Mutating a minibinder against a DUF6948 protein

The target is a DUF6948 domain-containing protein from Sphingomonadales, possibly just one domain of it. Its binding site is mostly an aromatic-rich loop and the helix that follows.

Target sequence: MNDTNTTAAGKPVIVRTYSAGVHFGYLLERDGKEVRLASSRRLWRWYGAWTLSEIATSGLDTSKSKVAAPVEITLTEAIEIIDCTPEAVQSIEAAQWAA

The 94-residue starting minibinder: GDKELEEILKDVRKGLSNKRLMKKLLRAAARGSKGYKKVAREYAKFLKQEPPDEKDQAEVNLEEIEELVKEAGNTKEQQEVLQIFKEEFAPILQ

Modelled complex:
């Protein structure tokens, strides 16, 4: 039974990778350093927060920040997986790709 | 030393509410509280580790700190706090 149909997608997280940047997404699977995310959005540039913990807790500036459109992704060298609060999710999801 | 400054240092390690913590530090600096430079340096060392080592994001964070300094009053002491952050971030911005 893979990816069971229990509720919504997996829990929302921010993932910092060794060399592939910072990503927001819904955690579907984790196997060591490999992390599969649904509806994942790369955080290219963010304003309004100066730490990843702050983004995951309170969000970011939705008008200035650059958050990519959602994709399905497997990150192969995750080094931090940070749970997001509902407030942070609402903020990150409201951000649009500015360029 | 200053009890507020000690509380700021304690809270820095949580990595949360950084704009609020910076405003507290800038107010303490404007009052001439003893130790604000030491707290500023420890804070800057922590912050330069939190964003990825990306020049662009470090520049953005420093720009926002500059904006807060101007909003807080841009006093001599607050400019010294900003200079400390610039010094700590300089290797990333090279």
């Amino acid at each position: 039974m893979n990816d069971t149909n229990t509720t919504a997608a997996g829990k929302p997280v921010i993932v910092r990778t060794y060399s592939a940047g910072v990503h927001f997404g819904y955690l579907l699977e984790r196997d060591g350093k490999e992390v599969r995310l649904a509806s994942s959005r790369r955080l290219w540039r963010w304003y309004g927060a100066w730490t990843l913990s702050e983004i995951a807790t309170s969000g970011l500036d939705t008008s200035k920040s650059k958050v990519a459109a959602p994709v399905e992704i497997t990150l192969t060298e995750a080094i931090e997986i940070i749970d997001c609060t509902p407030e942070a999710v609402q903020s990150i999801e409201a951000a649009q790709w500015a360029a | 030393g200053d009890k507020e400054l000690e509380e700021i240092l304690k809270d820095v390690r949580k990595g949360l509410s950084n704009k609020r913590l910076m405003k507290k530090l800038l107010r303490a600096a404007a009052r001439g509280s003893k130790g604000y430079k030491k707290v500023a340096r420890e804070y800057a060392k922590f912050l330069k580790q939190e964003p990825p080592d990306e020049k662009d994001q470090a520049e953005v964070n420093l720009e926002e700190i500059e904006e807060l300094v101007k909003e807080a009053g841009n006093t001599k002491e607050q400019q010294e706090v900003l200079q400390i952050f610039k010094e700590e971030f300089a290797p990333i911005l090279q």

Every structure here is computed, and every effect on binding comes from a calculation rather than an experiment. At the start, binder residues N18, K19, M22, L47, N61, E64, I65 and L68, from helices 2, 3 and 4, surround target W50. Helix 4 also runs along target R45 to G48, while binder loop residues G15 and L16 meet target T51, S53 and T57. Each design mutates the parent sequence, meaning the best binder so far, and is compared with it.

Together, D to E at position 56 and I to T at position 65 make for a worse predicted binder. Both sit in helix 4, where D56 grazes target R45 and I65 rests against target W50. A small polar threonine may cover that indole ring poorly, but the design cannot be placed reliably on the target, and neither mutation can be singled out. The parent sequence stays.

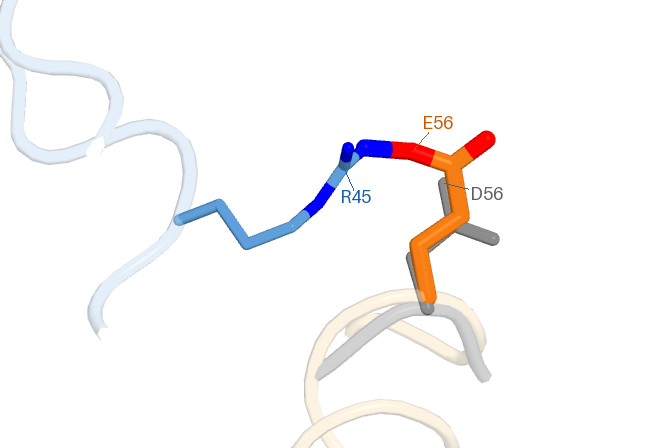
D to E at position 56 beside target R45, with the old side chain gray, the new one orange and the target blue. The close-ups each come from a single predicted structure, whose polar contacts are dashed; the description keeps to bonds found in a majority of the models.

With P to R at position 52 and N to L at position 61, one would expect binding about as tight as before. The loop proline's faint contact with target R16 disappears, while leucine in helix 4 meets target W50 as asparagine does. Binder E67 gains a salt bridge to target K64, but binder G15 and L16 lose contacts. Gains and losses may cancel, and neither mutation is kept.

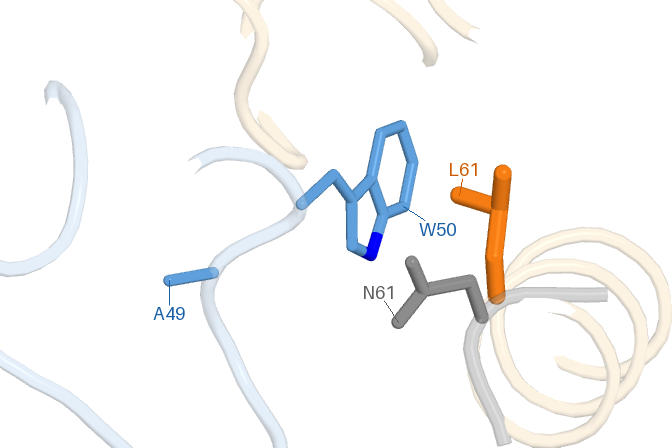
N to L at position 61, with target A49 and W50.

For N to M at position 18 with Y to F at position 43, predicted affinity rises. In helix 2, methionine gives up asparagine's side-chain hydrogen bond to target E54 but keeps the backbone bond and the packing against target W50 and E54. Position 43, in helix 3, has no consistent target contact either way. A less polar setting for the indole may help, though the credit cannot be divided. This design becomes the parent sequence.

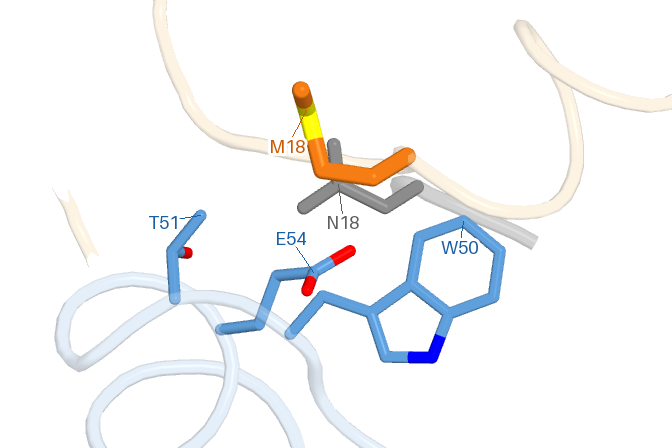
N to M at position 18, with target W50, T51 and E54.

Taken on its own, N to F at position 61 is predicted to favor binding. Both side chains touch target W50, but a phenyl ring probably complements the indole better than an amide does. Binder F43 now reaches target W50 too, binder D56 settles against target R45, and binder E63 hydrogen-bonds to target Y47. The mutation is carried forward.

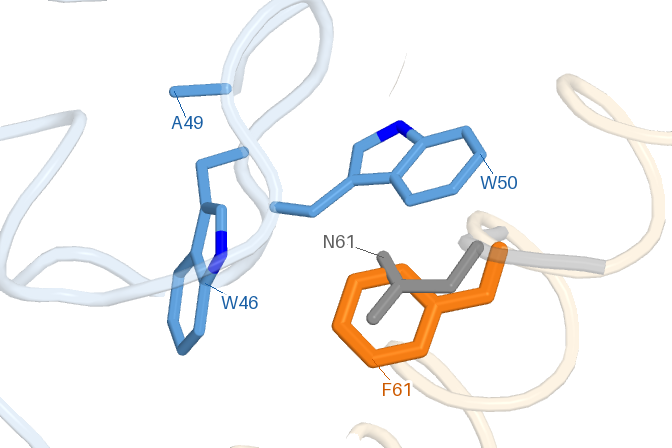
N to F at position 61, with target W46, A49 and W50.

The binder is next modified through M to D at position 18 and Q to N at position 57, and its predicted affinity falls sharply. In the parent sequence, M18 lies against target W50, T51 and E54, and Q57 in helix 4 hydrogen-bonds to the backbone of target W46. Aspartate may repel target E54, and asparagine may be too short for that bond, but no dependable model of the complex emerges to check either idea. Both are dropped.

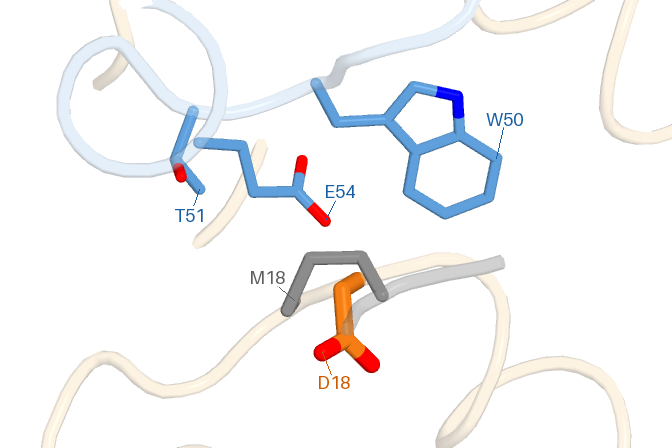
M to D at position 18, with target W50, T51 and E54.

In the presence of R to K at position 13, P to V at position 51, E to M at position 54 and F to L at position 61, modelled binding appears greatly enhanced. Binder positions 13 and 54 make no consistent target contact before or after, and L61 keeps the packing against target W50. Loop position 51 trades a backbone hydrogen bond to target R16 for glancing contacts with target W46, W50 and T51. Its neighbor P52 now nestles against target R16 and L52, and binder E59 replaces D56 as the salt-bridge partner of target R45. Valine may let the loop seat better, but no mutation is isolated here. All four enter the parent sequence.

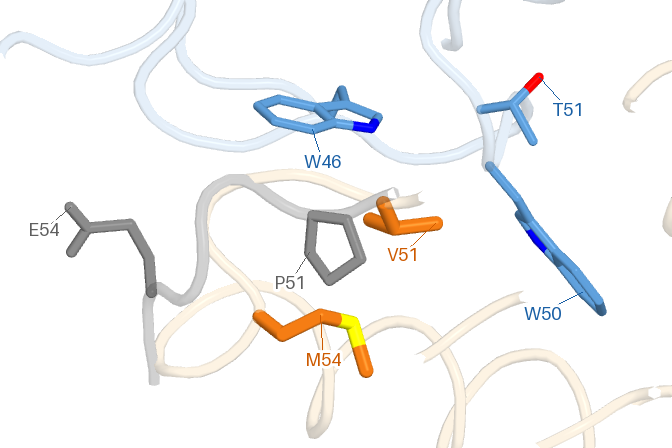
P to V at position 51 and E to M at position 54, with target W46, W50 and T51.

Against the target, P to W at position 52 makes for a worse predicted binder. Proline fits among target R16, V22, W46 and L52, whereas tryptophan only brushes R16. The recess seems to suit a compact, rigid ring, and new polar contacts from binder E50 and D53 apparently do not compensate. Proline stays.

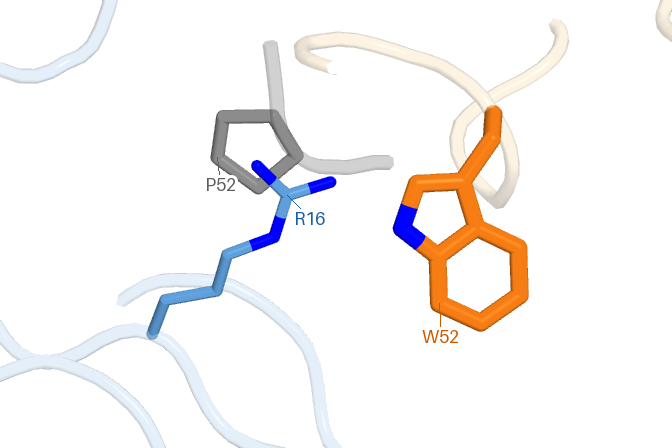
P to W at position 52 near target R16, with the old binder laid onto the new pose.

One would expect I to Y at position 65 to weaken binding greatly. Tyrosine still touches target W50, but binder F43 loses that ring, binder E59 loses its salt bridge, and binder E50 comes close to the like-charged target E80. The bulkier side chain probably crowds its neighbors and shifts the interface, and it is not kept.

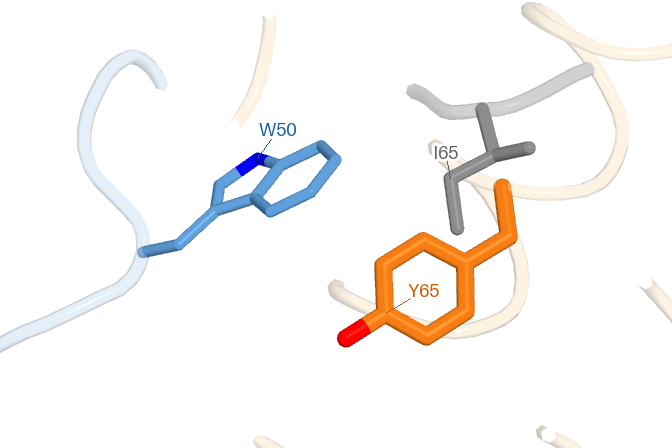
I to Y at position 65, with target W50.

For Q to E at position 57, L to V at position 61, E to I at position 64 and E to R at position 67, predicted affinity falls steeply. The original helix 4 residues engage target W46, Y47, G48, W50 and K64, while the new design has no reliable placement. Isoleucine cannot make glutamate's side-chain hydrogen bonds, and arginine could repel target K64, but the blame cannot be apportioned. The parent sequence stands.

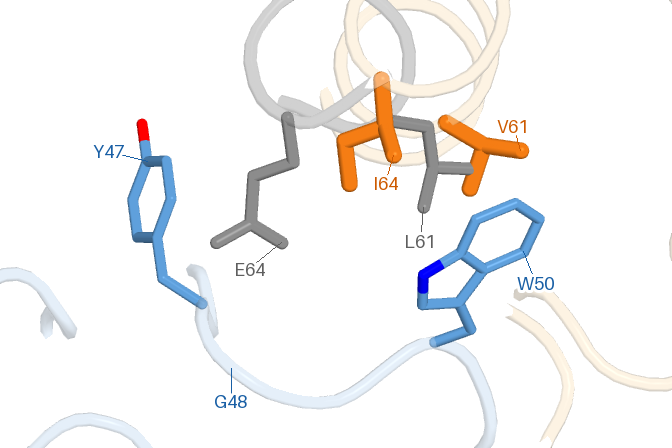
E to I at position 64 and L to V at position 61, with target Y47, G48 and W50.

Taken together, M to H at position 18 and V to A at position 51 are predicted to disfavor binding strongly. Histidine adds a hydrogen bond to target E54 but no longer touches target T51, and alanine loses valine's light contacts. Binder G15, F43 and P52 each lose an interaction too. Poorer packing at either position could outweigh the added bond, and both mutations are discarded.

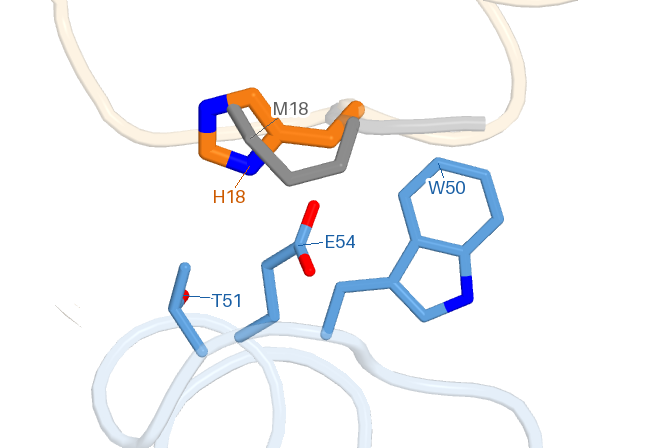
M to H at position 18, with target W50, T51 and E54.

When the binder is modified through E to L at position 64, its computed affinity falls sharply. Glutamate lies against target Y47 and hydrogen-bonds to target W50 and the backbone of target G48. Leucine cannot form those bonds and merely skims the tryptophan. Although binder M54 gains contacts with target W44 and W46, this part of the loop seems to need a polar anchor. Glutamate stays.

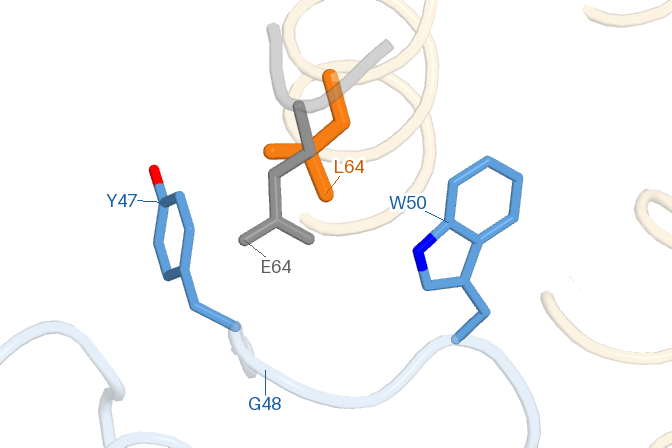
E to L at position 64, with target Y47, G48 and W50.

With G to A at position 15, modelled binding appears much diminished. The backbone hydrogen bond to target T51 survives, so the local contact does not explain the result. Elsewhere, binder F43 leaves target W50, and the salt bridges from binder E59 and E67 break. The loop may need glycine's small size or backbone freedom, and the parent sequence keeps it.

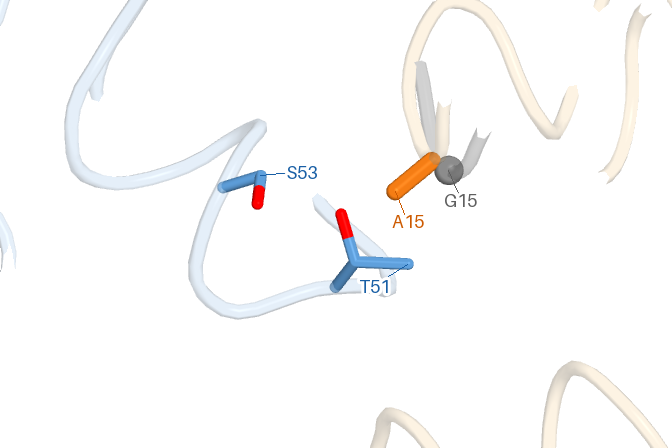
G to A at position 15, with target T51 and S53.

M to V at position 18 makes for a worse predicted binder. Valine retains the contacts with target W50 and E54 but misses target T51, while binder L16 and F43 lose packing. Being hydrophobic is apparently not enough, and methionine's length and flexibility probably matter too. Methionine stays.

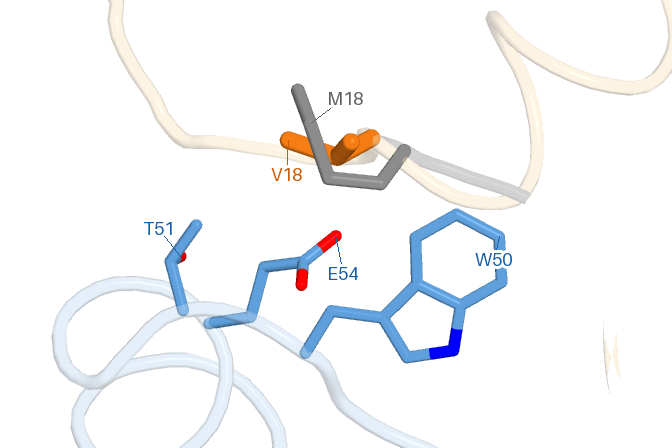
M to V at position 18, with target W50, T51 and E54.

One would expect the design with V to E at position 51 to bind far more weakly. Glutamate replaces valine's light contacts with a salt bridge to target R16, but binder P52 comes away from target V22, W46 and L52. The charge pair seems to pull the loop from a more valuable nonpolar fit. The mutation is dropped.

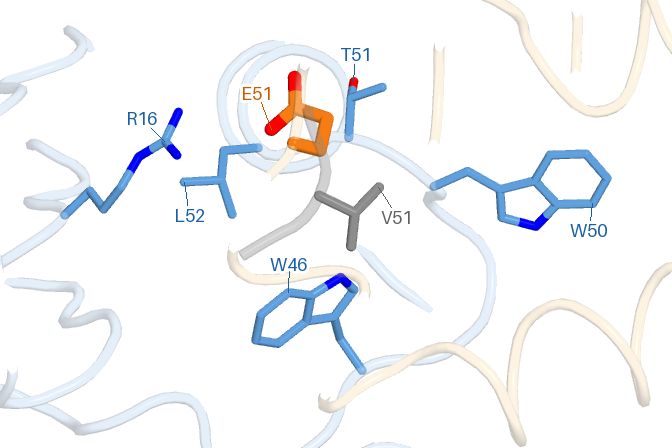
V to E at position 51, with target R16, W46, W50, T51 and L52.

For P to A at position 52 with E to N at position 63, predicted affinity falls a long way. Alanine keeps only a faint touch on target R16, and position 63 in helix 4 loses its marginal contact with target Y47. Binder E50 gains bonds to target R16 and L52. Losing proline's packing is a plausible cause, though the second mutation may contribute. Neither is kept.

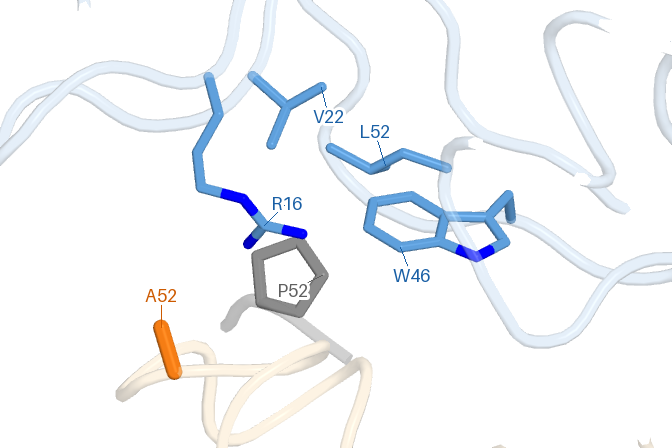
P to A at position 52, with target R16, V22, W46 and L52.

On its own, V to Y at position 60 is predicted to disfavor binding strongly. Valine in helix 4 rests against target Y47. Tyrosine touches target R45 as well, and the salt bridge from binder E59 to that arginine disappears. The large ring may obstruct the charge pair, so extra contact need not help. Valine stays.

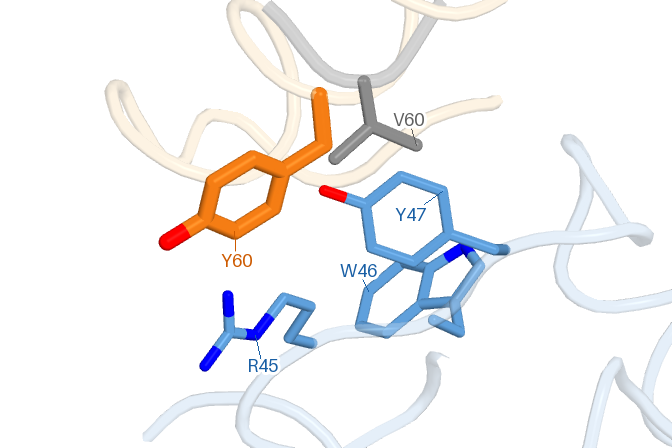
V to Y at position 60, with target R45, W46 and Y47.

The binder is modified through P to K at position 52, and its predicted affinity falls. Lysine holds none of proline's contacts, and binder E50 engages target R16 and L52 instead. A flexible, positive side chain probably suits this largely nonpolar recess beside an arginine poorly. Arginine may have been tolerated at position 52 earlier because proline was not yet seated there, or because the accompanying mutation offset it. The parent sequence is unchanged.

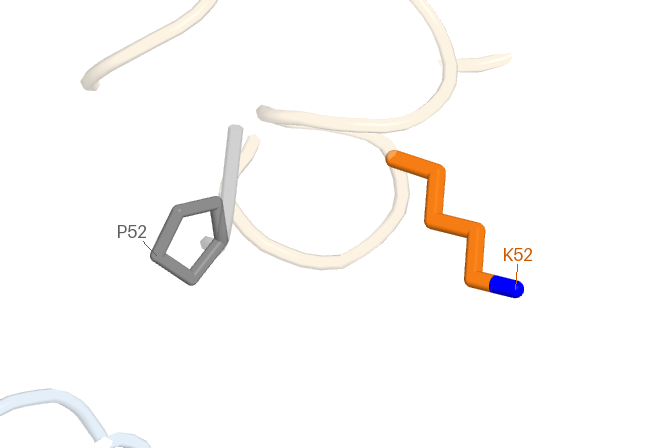
P to K at position 52, with the old binder laid onto the new pose and no target residue near enough to draw.

The best design overall carries R to K at position 13, N to M at position 18, Y to F at position 43, P to V at position 51, E to M at position 54 and N to L at position 61. It is predicted to bind far better than the start, and its interface is modelled with confidence.

Its sequence: GDKELEEILKDVKKGLSMKRLMKKLLRAAARGSKGYKKVAREFAKFLKQEVPDMKDQAEVLLEEIEELVKEAGNTKEQQEVLQIFKEEFAPILQ

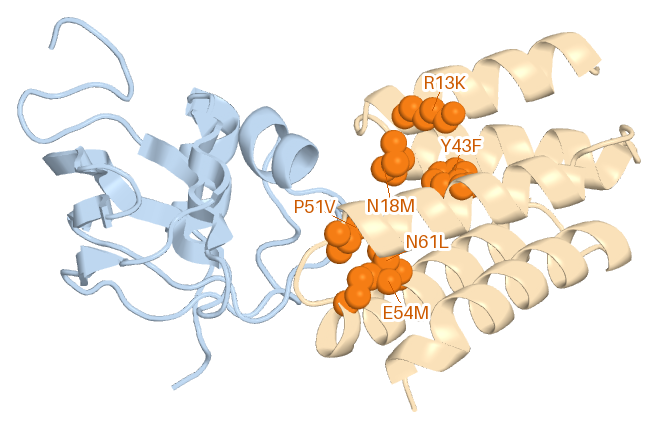
The final complex, with the target pale blue, the binder pale orange and side chains that differ from the start as orange spheres.

The predictions favor a mostly nonpolar cradle for target W50, built from binder M18, K19, M22, F43, L47, L61, I65 and L68. Long, flexible methionine suits position 18, leucine or phenylalanine serves at 61, and isoleucine is preferred at 65. In the binder's loops, they favor glycine at 15, and valine at 51 beside a proline at 52 that fits among target R16, V22, W46 and L52.

Along helix 4, they favor specific polar partners: binder Q57 for the backbone of target W46, binder E64 for target G48 and W50, and binder E59 and E67 for target R45 and K64. They argue against bulky rings at binder positions 52, 60 and 65, a shorter side chain at 18, a nonpolar one at 64, and charge at 51 or 52. A new hydrogen bond or salt bridge appears to be a poor trade when it costs the packing around it.